Student: Here is the target, a putative cytitidyltransferase from Eneladusvirus BF: MMYGRMNPVHLGHGLLFDVCLSTMNQIPNSEIRIYMSTTVDSISNPIPHCFKMNMVQDYFPSIFPYIQQAQEGTLFGTLEKIDTEFDNLVLVCGEDRYEHFNNVLHKYNGTLYEFDELSVRTYGGPREYNKYSATNLRQAIRDNNYKEFCTFLPNRGEAMNEKYYEIISHFMGVNNY

And here is the starting minibinder: SRRALRRARRGDGGPRWVIALFLPFADPDNQESFQRWRAIVNNDGYSLEELKALAAEVEREAAQ

Predicted starting complex, target first:
């Protein structure tokens, strides 16, 4: 999972994870692969990488096993590798990027890769959780609003929310604990 | 072809599906890098090799 400047995982990412899980439940002989480009960040700043992975494991345990280690490839490089292993592809993305990825993936099918079936899925309809963003999560911490912070995350108990409220506050340089 | 090799290896009862999520471009907070990547991949003036090289450069910068 890629976090910009200390942007943690949240329920907005959860929407994408839910599409992956529901799609795997619908399609026999399928597997989820979640690709992150955090290897460079992990080498230069290993504490943020460990934090990001721990938070995903703690709040989204059902998708954590499908997170791939960093690869040297890019999107197209990863698709070329996947093409050697799989016949069909479902790409998951946010609704705001659906049209673009649908067009790009089909444009290069037959040149960069040769999937038999190729589609894009999103969480459908307008994104009803526009408040789910790393910016809004961090603003809740700057506002010292623990209750609002908790609304960005699945319910895993108060101890879990308190733990990450403190950790993220620390990385932001905010003293709210 | 790649397709023929996959089918020869499959052997166990049907097509294999991957459900892929590429988080660097799925994260809404990475909008600027996504827009730069989008401009490159939509440019019909690049050869396929040029396209891959330029897209890779933007993706490496987005990972920092």
């Amino acid at each position: 999972m890629m976090y910009g400047r200390m942007n943690p995982v949240h329920l907005g990412h959860g929407l994408l994870f839910d599409v992956c899980l529901s799609t795997m439940n619908q399609i026999p002989n399928s597997e989820i692969r979640i690709y992150m480009s955090t290897t460079v960040d992990s080498i230069s700043n290993p504490i943020p990488h460990c934090f990001k992975m721990n938070m995903v494991q703690d709040y989204f345990p059902s998708i954590f096993p499908y997170i791939q280690q960093a690869q040297e490839g890019t999107l197209f490089g990863t698709l070329e590798k996947i093409d050697t292993e799989f016949d069909n592809l479902v790409l998951v993305c946010g609704e705001d990027r659906y049209e673009h990825f649908n067009n790009v993936l089909h444009k290069y099918n037959g040149t960069l890769y040769e999937f038999d079936e190729l589609s894009v899925r999103t969480y459908g309809g307008p994104r009803e959780y526009n408040k789910y963003s790393a910016t809004n999560l961090r603003q809740a911490i700057r506002d010292n609003n623990y209750k609002e912070f908790c609304t960005f995350l699945p319910n895993r108990g108060e101890a879990m929310n308190e733990k990450y409220y403190e950790i993220i506050s620390h990385f932001m340089g905010v003293n709210n604990y | 072809s790649r397709r023929a090799l996959r089918r020869a290896r499959r052997g166990d009862g049907g097509p294999r599906w991957v459900i892929a999520l590429f988080l660097p471009f799925a994260d809404p907070d990475n909008q600027e890098s996504f827009q730069r990547w989008r401009a490159i991949v939509n440019n019909d003036g690049y050869s396929l090799e040029e396209l891959k090289a330029l897209a890779a450069e933007v993706e490496r910068e987005a990972a920092q």

How does it sit?

Tutor: Everything here, structures and binding outcomes alike, comes from prediction rather than measurement. Binder residues 17 to 22 form a strand that pairs with the target strands around R33 and V90. Helix 1 offers arginines to the target's acidic D83, D87 and D116, while helices 2 and 3 cover its L75, F76, F101 and Y108. This design is our first incumbent, the one to beat.

Student: What does F22→L/E59→D/A62→L do?

Tutor: Predicted affinity is about unchanged, so the incumbent stays. On the strand, leucine keeps phenylalanine's packing against target Y35 and L75. In helix 3, aspartate still hydrogen-bonds to the target's L75 backbone, and L62 finds no lasting partner.

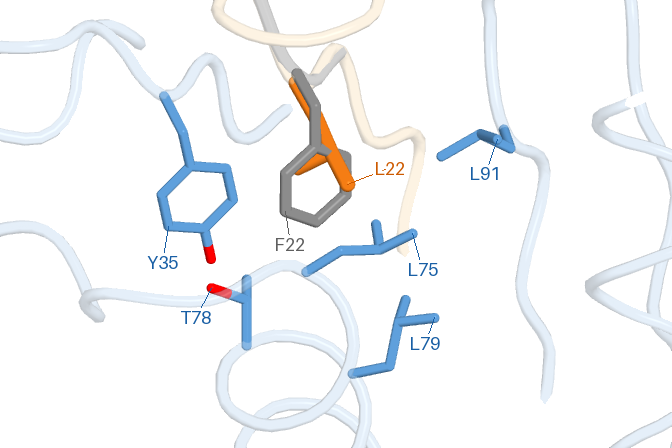
F22→L near target Y35, L75 and L91, with the old side chain gray, the new one orange and target residues blue. These views use one predicted model apiece and draw its polar contacts as dashes; only those that persist from model to model count as bonds in the text.

Student: And R2→Y/R7→M/F34→L?

Tutor: No real change in affinity is expected. Helix 1 gives up salt bridges to target D83 and D116, though other arginines may compensate. In helix 2, the smaller L34 keeps target R97 but loses H100 and F101.

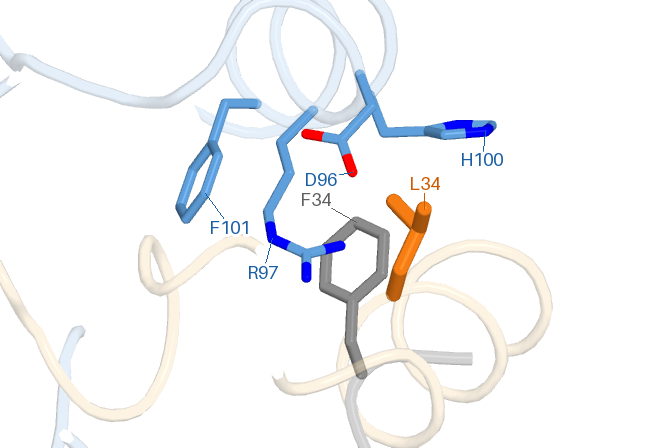
F34→L beside target R97, H100 and F101.

Student: What about A20→L/F22→I/L48→P?

Tutor: This mutant is also predicted to be neutral. L20 adds packing against target Y35, I82 and L89, and I22 retains target Y35 and L75. Proline in helix 3 loses target Y108 and most contact with L112, so gains and losses may cancel.

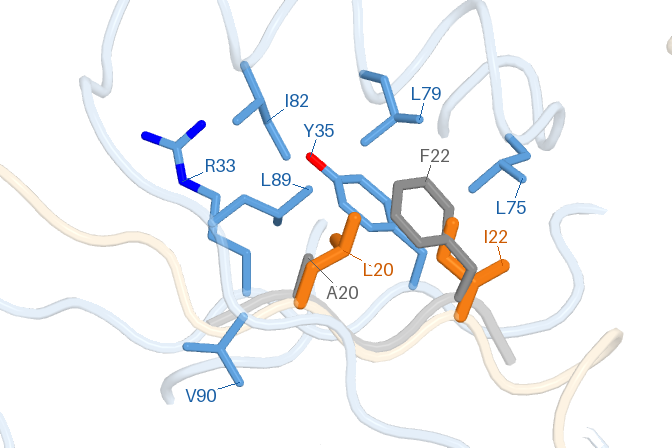
A20→L/F22→I among target Y35, L75, I82 and L89.

Student: How does R7→Y/I19→Q/F25→Q fare?

Tutor: It is expected to reduce affinity sharply. No reliable placement emerges, leaving only the old contacts as clues. Binder I19 lies against target C20, M24 and I32, and F25 against target F101. Polar glutamines plausibly suit these greasy surfaces poorly, though R7's charge goes too.

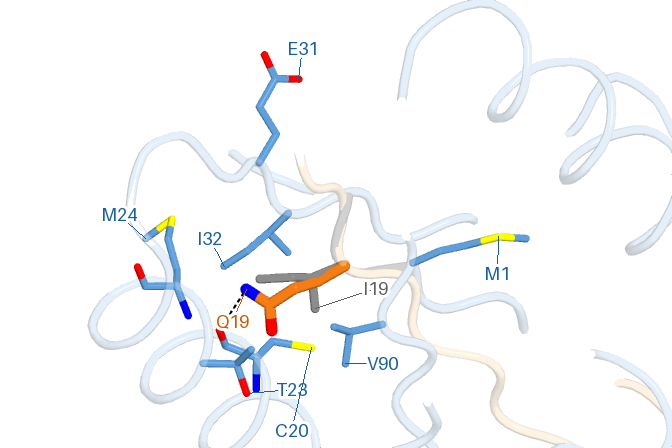
I19→Q beside target C20, M24 and I32.

Student: And V18→M/D29→V/R38→H?

Tutor: A large drop in affinity is predicted, with the binding mode uncertain. The incumbent's V18 nestles among target I82, F86 and L89, where a longer methionine might crowd. But D29 contacts target A134 and R38 target H100, so the blame cannot be assigned.

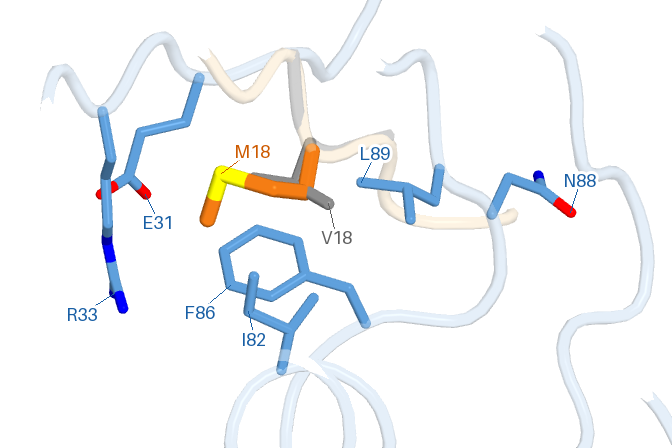
V18→M near target I82, F86 and L89.

Student: What happens with V41→Y/L48→Q/Q64→K?

Tutor: Expected affinity holds level. Y41 in helix 2 preserves packing against target F76 and V104, Q48 keeps target L112 but loses Y108, and the binder's terminal residue remains unengaged.

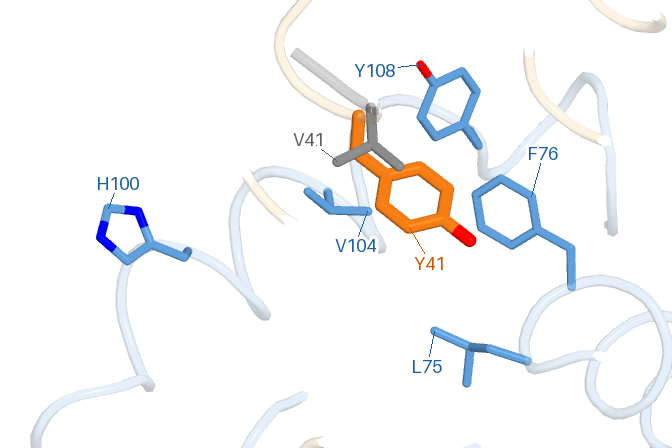
V41→Y beside target F76, V104 and Y108.

Student: What about R16→T/W17→V/A26→E?

Tutor: This mutant is expected to enhance affinity greatly and becomes the incumbent. The strand slides by one residue. T16 takes W17's former place against target I27, S30 and N88, while V17 meets target R33, F86 and L89. In the following loop, E26 contacts target R97 and F101. Threonine and valine both favor strands, which may help, but no mutation is isolated.

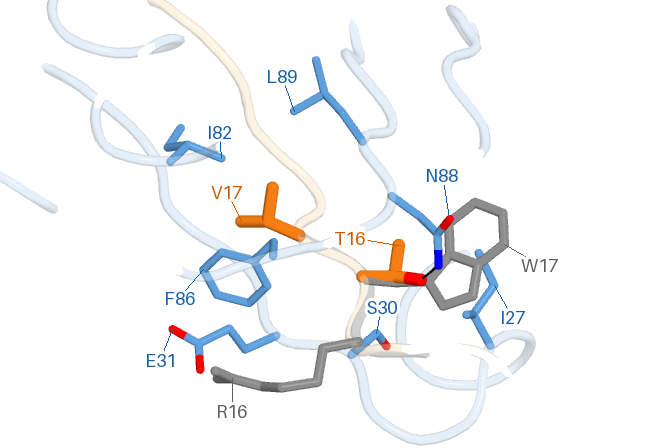
R16→T/W17→V near target I27, S30, F86 and N88.

Student: And R6→K/A20→L/F22→V?

Tutor: Predicted affinity falls far below the new incumbent's. The binder shifts, moving position 20 from target L16 toward I82 and L89, and K6 bridges to target D83 instead of D87. The incumbent's F22 fills a site lined by target M6, H13, L16 and F17. V22 leaves it for target L91 and F101, possibly a costly trade.

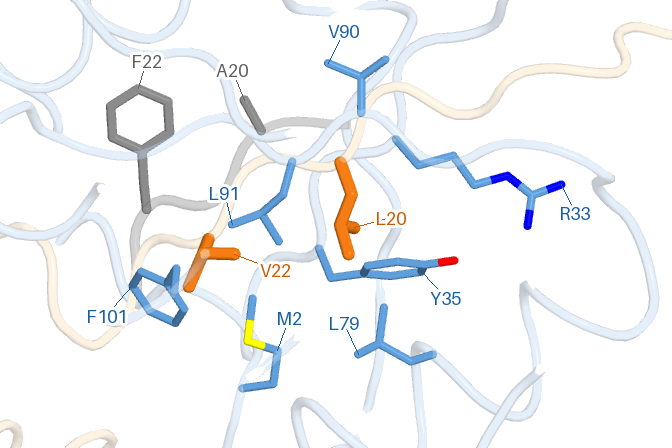
A20→L/F22→V near target Y35, L91 and F101, with the old binder overlaid on the new pose.

Student: What does G13→Q/A20→I/D27→L do?

Tutor: It is expected to reduce affinity severely, and the complex is too uncertain to read. Loop residues G13 and D27 hardly engage the target. A20 rests against target L16, where branched isoleucine might not fit, although losing glycine's flexibility could also matter.

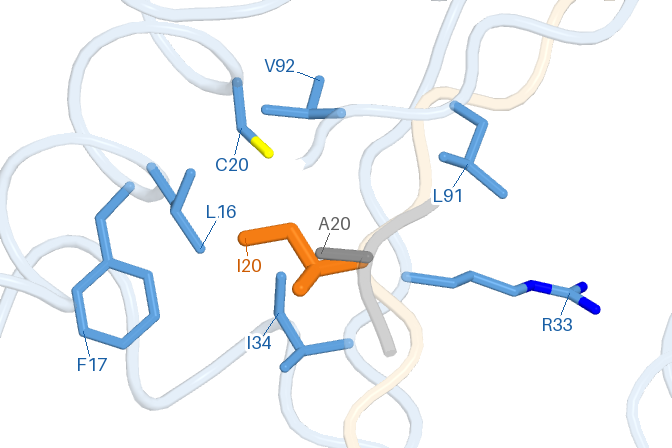
A20→I beside target L16, F17 and I34.

Student: How about R3→H/R7→D/E26→D?

Tutor: This mutant is expected to reduce affinity. Helix 1 loses R3's salt bridges to target D83, D87 and D116, and R7's to D116. Removing positive charge beside that acidic patch probably hurts. The shorter D26 also loses target R97 and F101.

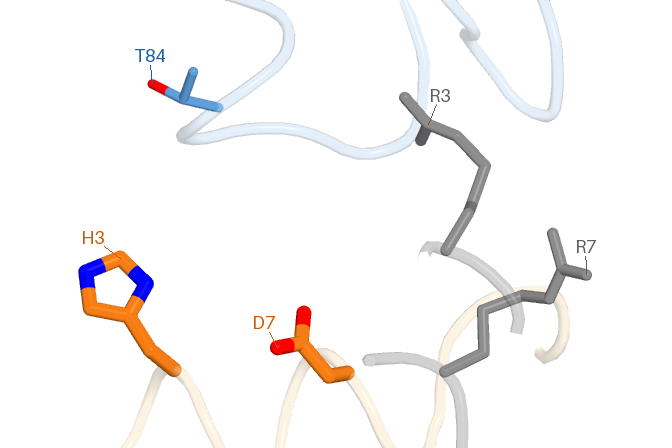
R3→H/R7→D near target T84, with the old binder overlaid on the new pose.

Student: And F22→I/L23→P/R38→L?

Tutor: Much weaker binding is predicted. I22 stays in phenylalanine's site but no longer reaches target L16 or F17. Proline, lacking a backbone NH, may distort the strand's end. L38 still lies against target H100, without arginine's hydrogen bond.

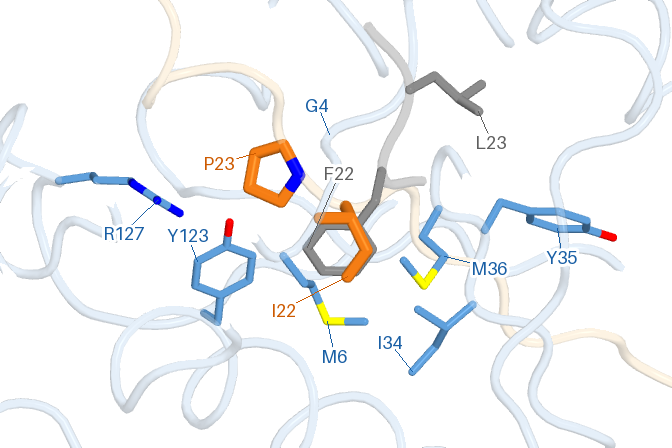
F22→I/L23→P near target G4, M6, I34 and Y35.

Student: What comes of F22→I/E26→D/W37→N?

Tutor: Modelled affinity drops steeply. The binder shifts, taking I22 out of the site by target F17, while D26 moves to target C93 and G94. In helix 2, W37 covers target L75, F101 and V104, whereas small, polar asparagine holds no stable contact. Losing either aromatic ring could contribute.

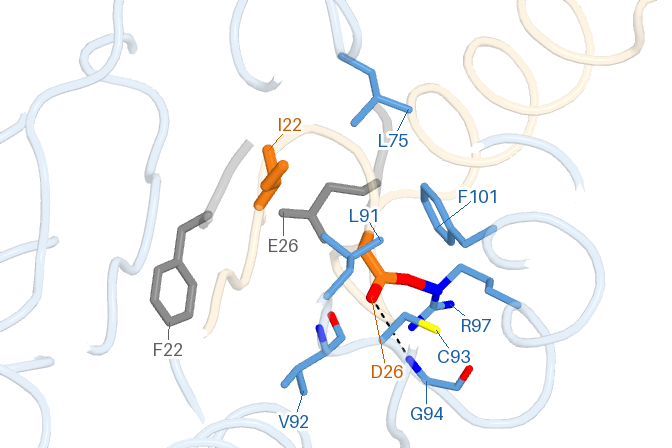
F22→I/E26→D near target L91, C93 and G94, with the old binder overlaid on the new pose.

Student: And R10→F/L21→I/D44→V?

Tutor: It is expected to reduce affinity greatly, and no dependable pose remains. The mutations remove the charges that pair R10 with target D87 and D44 with target K107. They also reshape L21, which fits against target Y35, L75, L91 and F101. Any of these could matter.

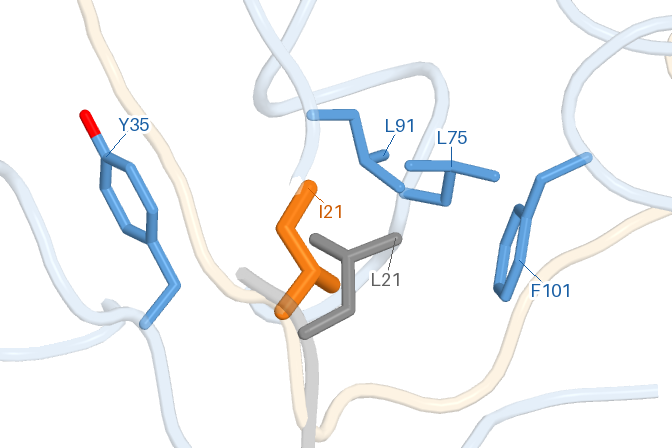
L21→I among target Y35, L75, L91 and F101.

Student: What about V18→A/A20→L/R38→L?

Tutor: This mutant is expected to enhance affinity and takes over as incumbent. The strand returns to its starting register, with A18 against target I82 and F86, and L20 among target Y35, T78, I82, L89 and L91. L38 keeps target H100. Alanine may make room for the nearby leucine, but that is an inference. A20→L and R38→L each also appear in a much poorer mutant, so context seems to matter.

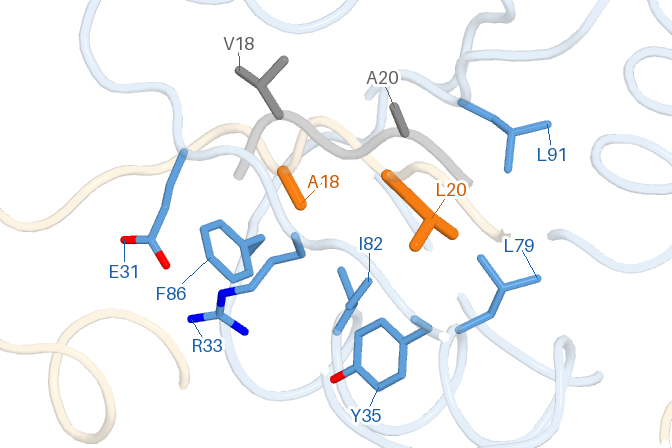
V18→A/A20→L near target Y35, I82, F86 and L91, with the old binder overlaid on the new pose.

Student: How does R9→K/Q31→Y/E59→I fare?

Tutor: A large loss of affinity is expected. Y31 loses glutamine's hydrogen bond to target R97, and I59 cannot make glutamate's bond to the target's L75 backbone. K9 stays by target T84, so those lost polar contacts are the likelier causes.

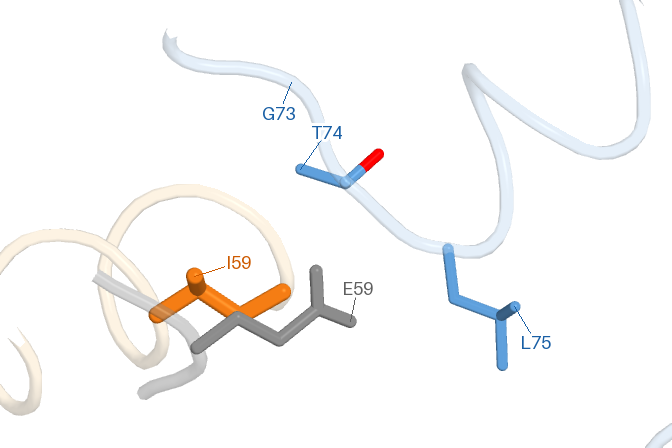
E59→I beside target G73, T74 and L75.

Student: And R6→K/F25→L/F34→W?

Tutor: Predicted affinity is about the same, and the incumbent stays. K6 keeps the salt bridge to target D83 but loses D87 and D116. L25 adds packing against target L75 and F101, perhaps compensating, and W34 retains phenylalanine's partners.

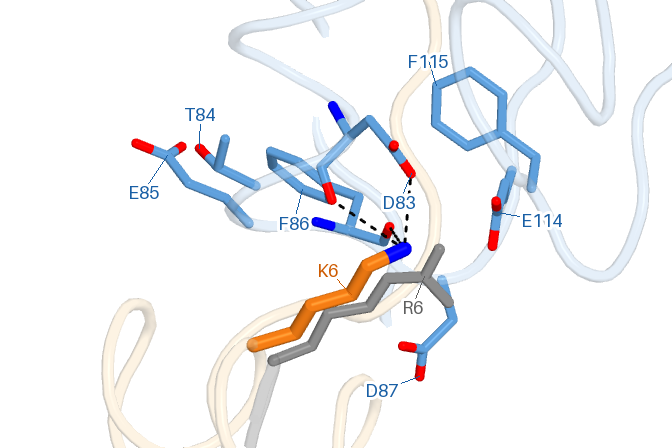
R6→K near target D83, F86 and D87.

Student: Which design is best overall?

Tutor: The one carrying R16→T/W17→V/A26→E and V18→A/A20→L/R38→L. It is expected to bind far more strongly than the start, and its interface is confidently predicted.

Its sequence is: SRRALRRARRGDGGPTVAILLFLPFEDPDNQESFQRWLAIVNNDGYSLEELKALAAEVEREAAQ

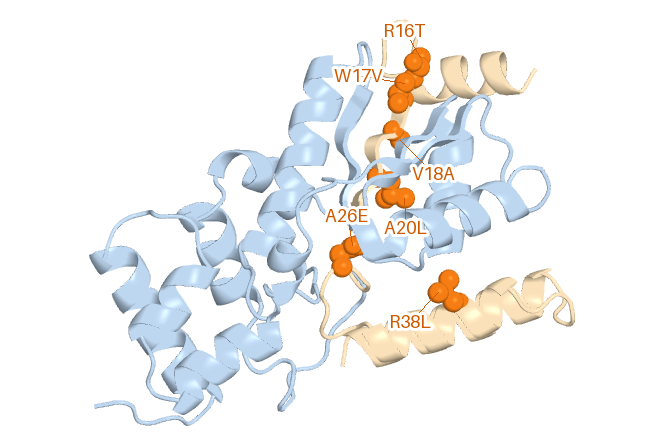
The final complex, with the target pale blue, the binder pale orange and the side chains that differ from the start as orange spheres.

Student: So what does this target want?

Tutor: The predictions favor a strand paired along both edges, entered through T16 and V17. It combines a small A18 with a larger L20 near target I82, and places hydrophobic I19 and L21 by target C20 and F22 by target Y35. Around it, they favor helix 1 arginines facing target D83, D87 and D116, a bulky W37 over target L75 and F101, and hydrogen-bonding side chains at binder positions 31 and 59.

They disfavor polar replacements at binder positions 19 and 37, proline at 23, and stripping charge from positions 3 and 7 together, although each warning rests on combined mutations. Because the strand can slide, choose each side chain for the pocket it faces in that particular design.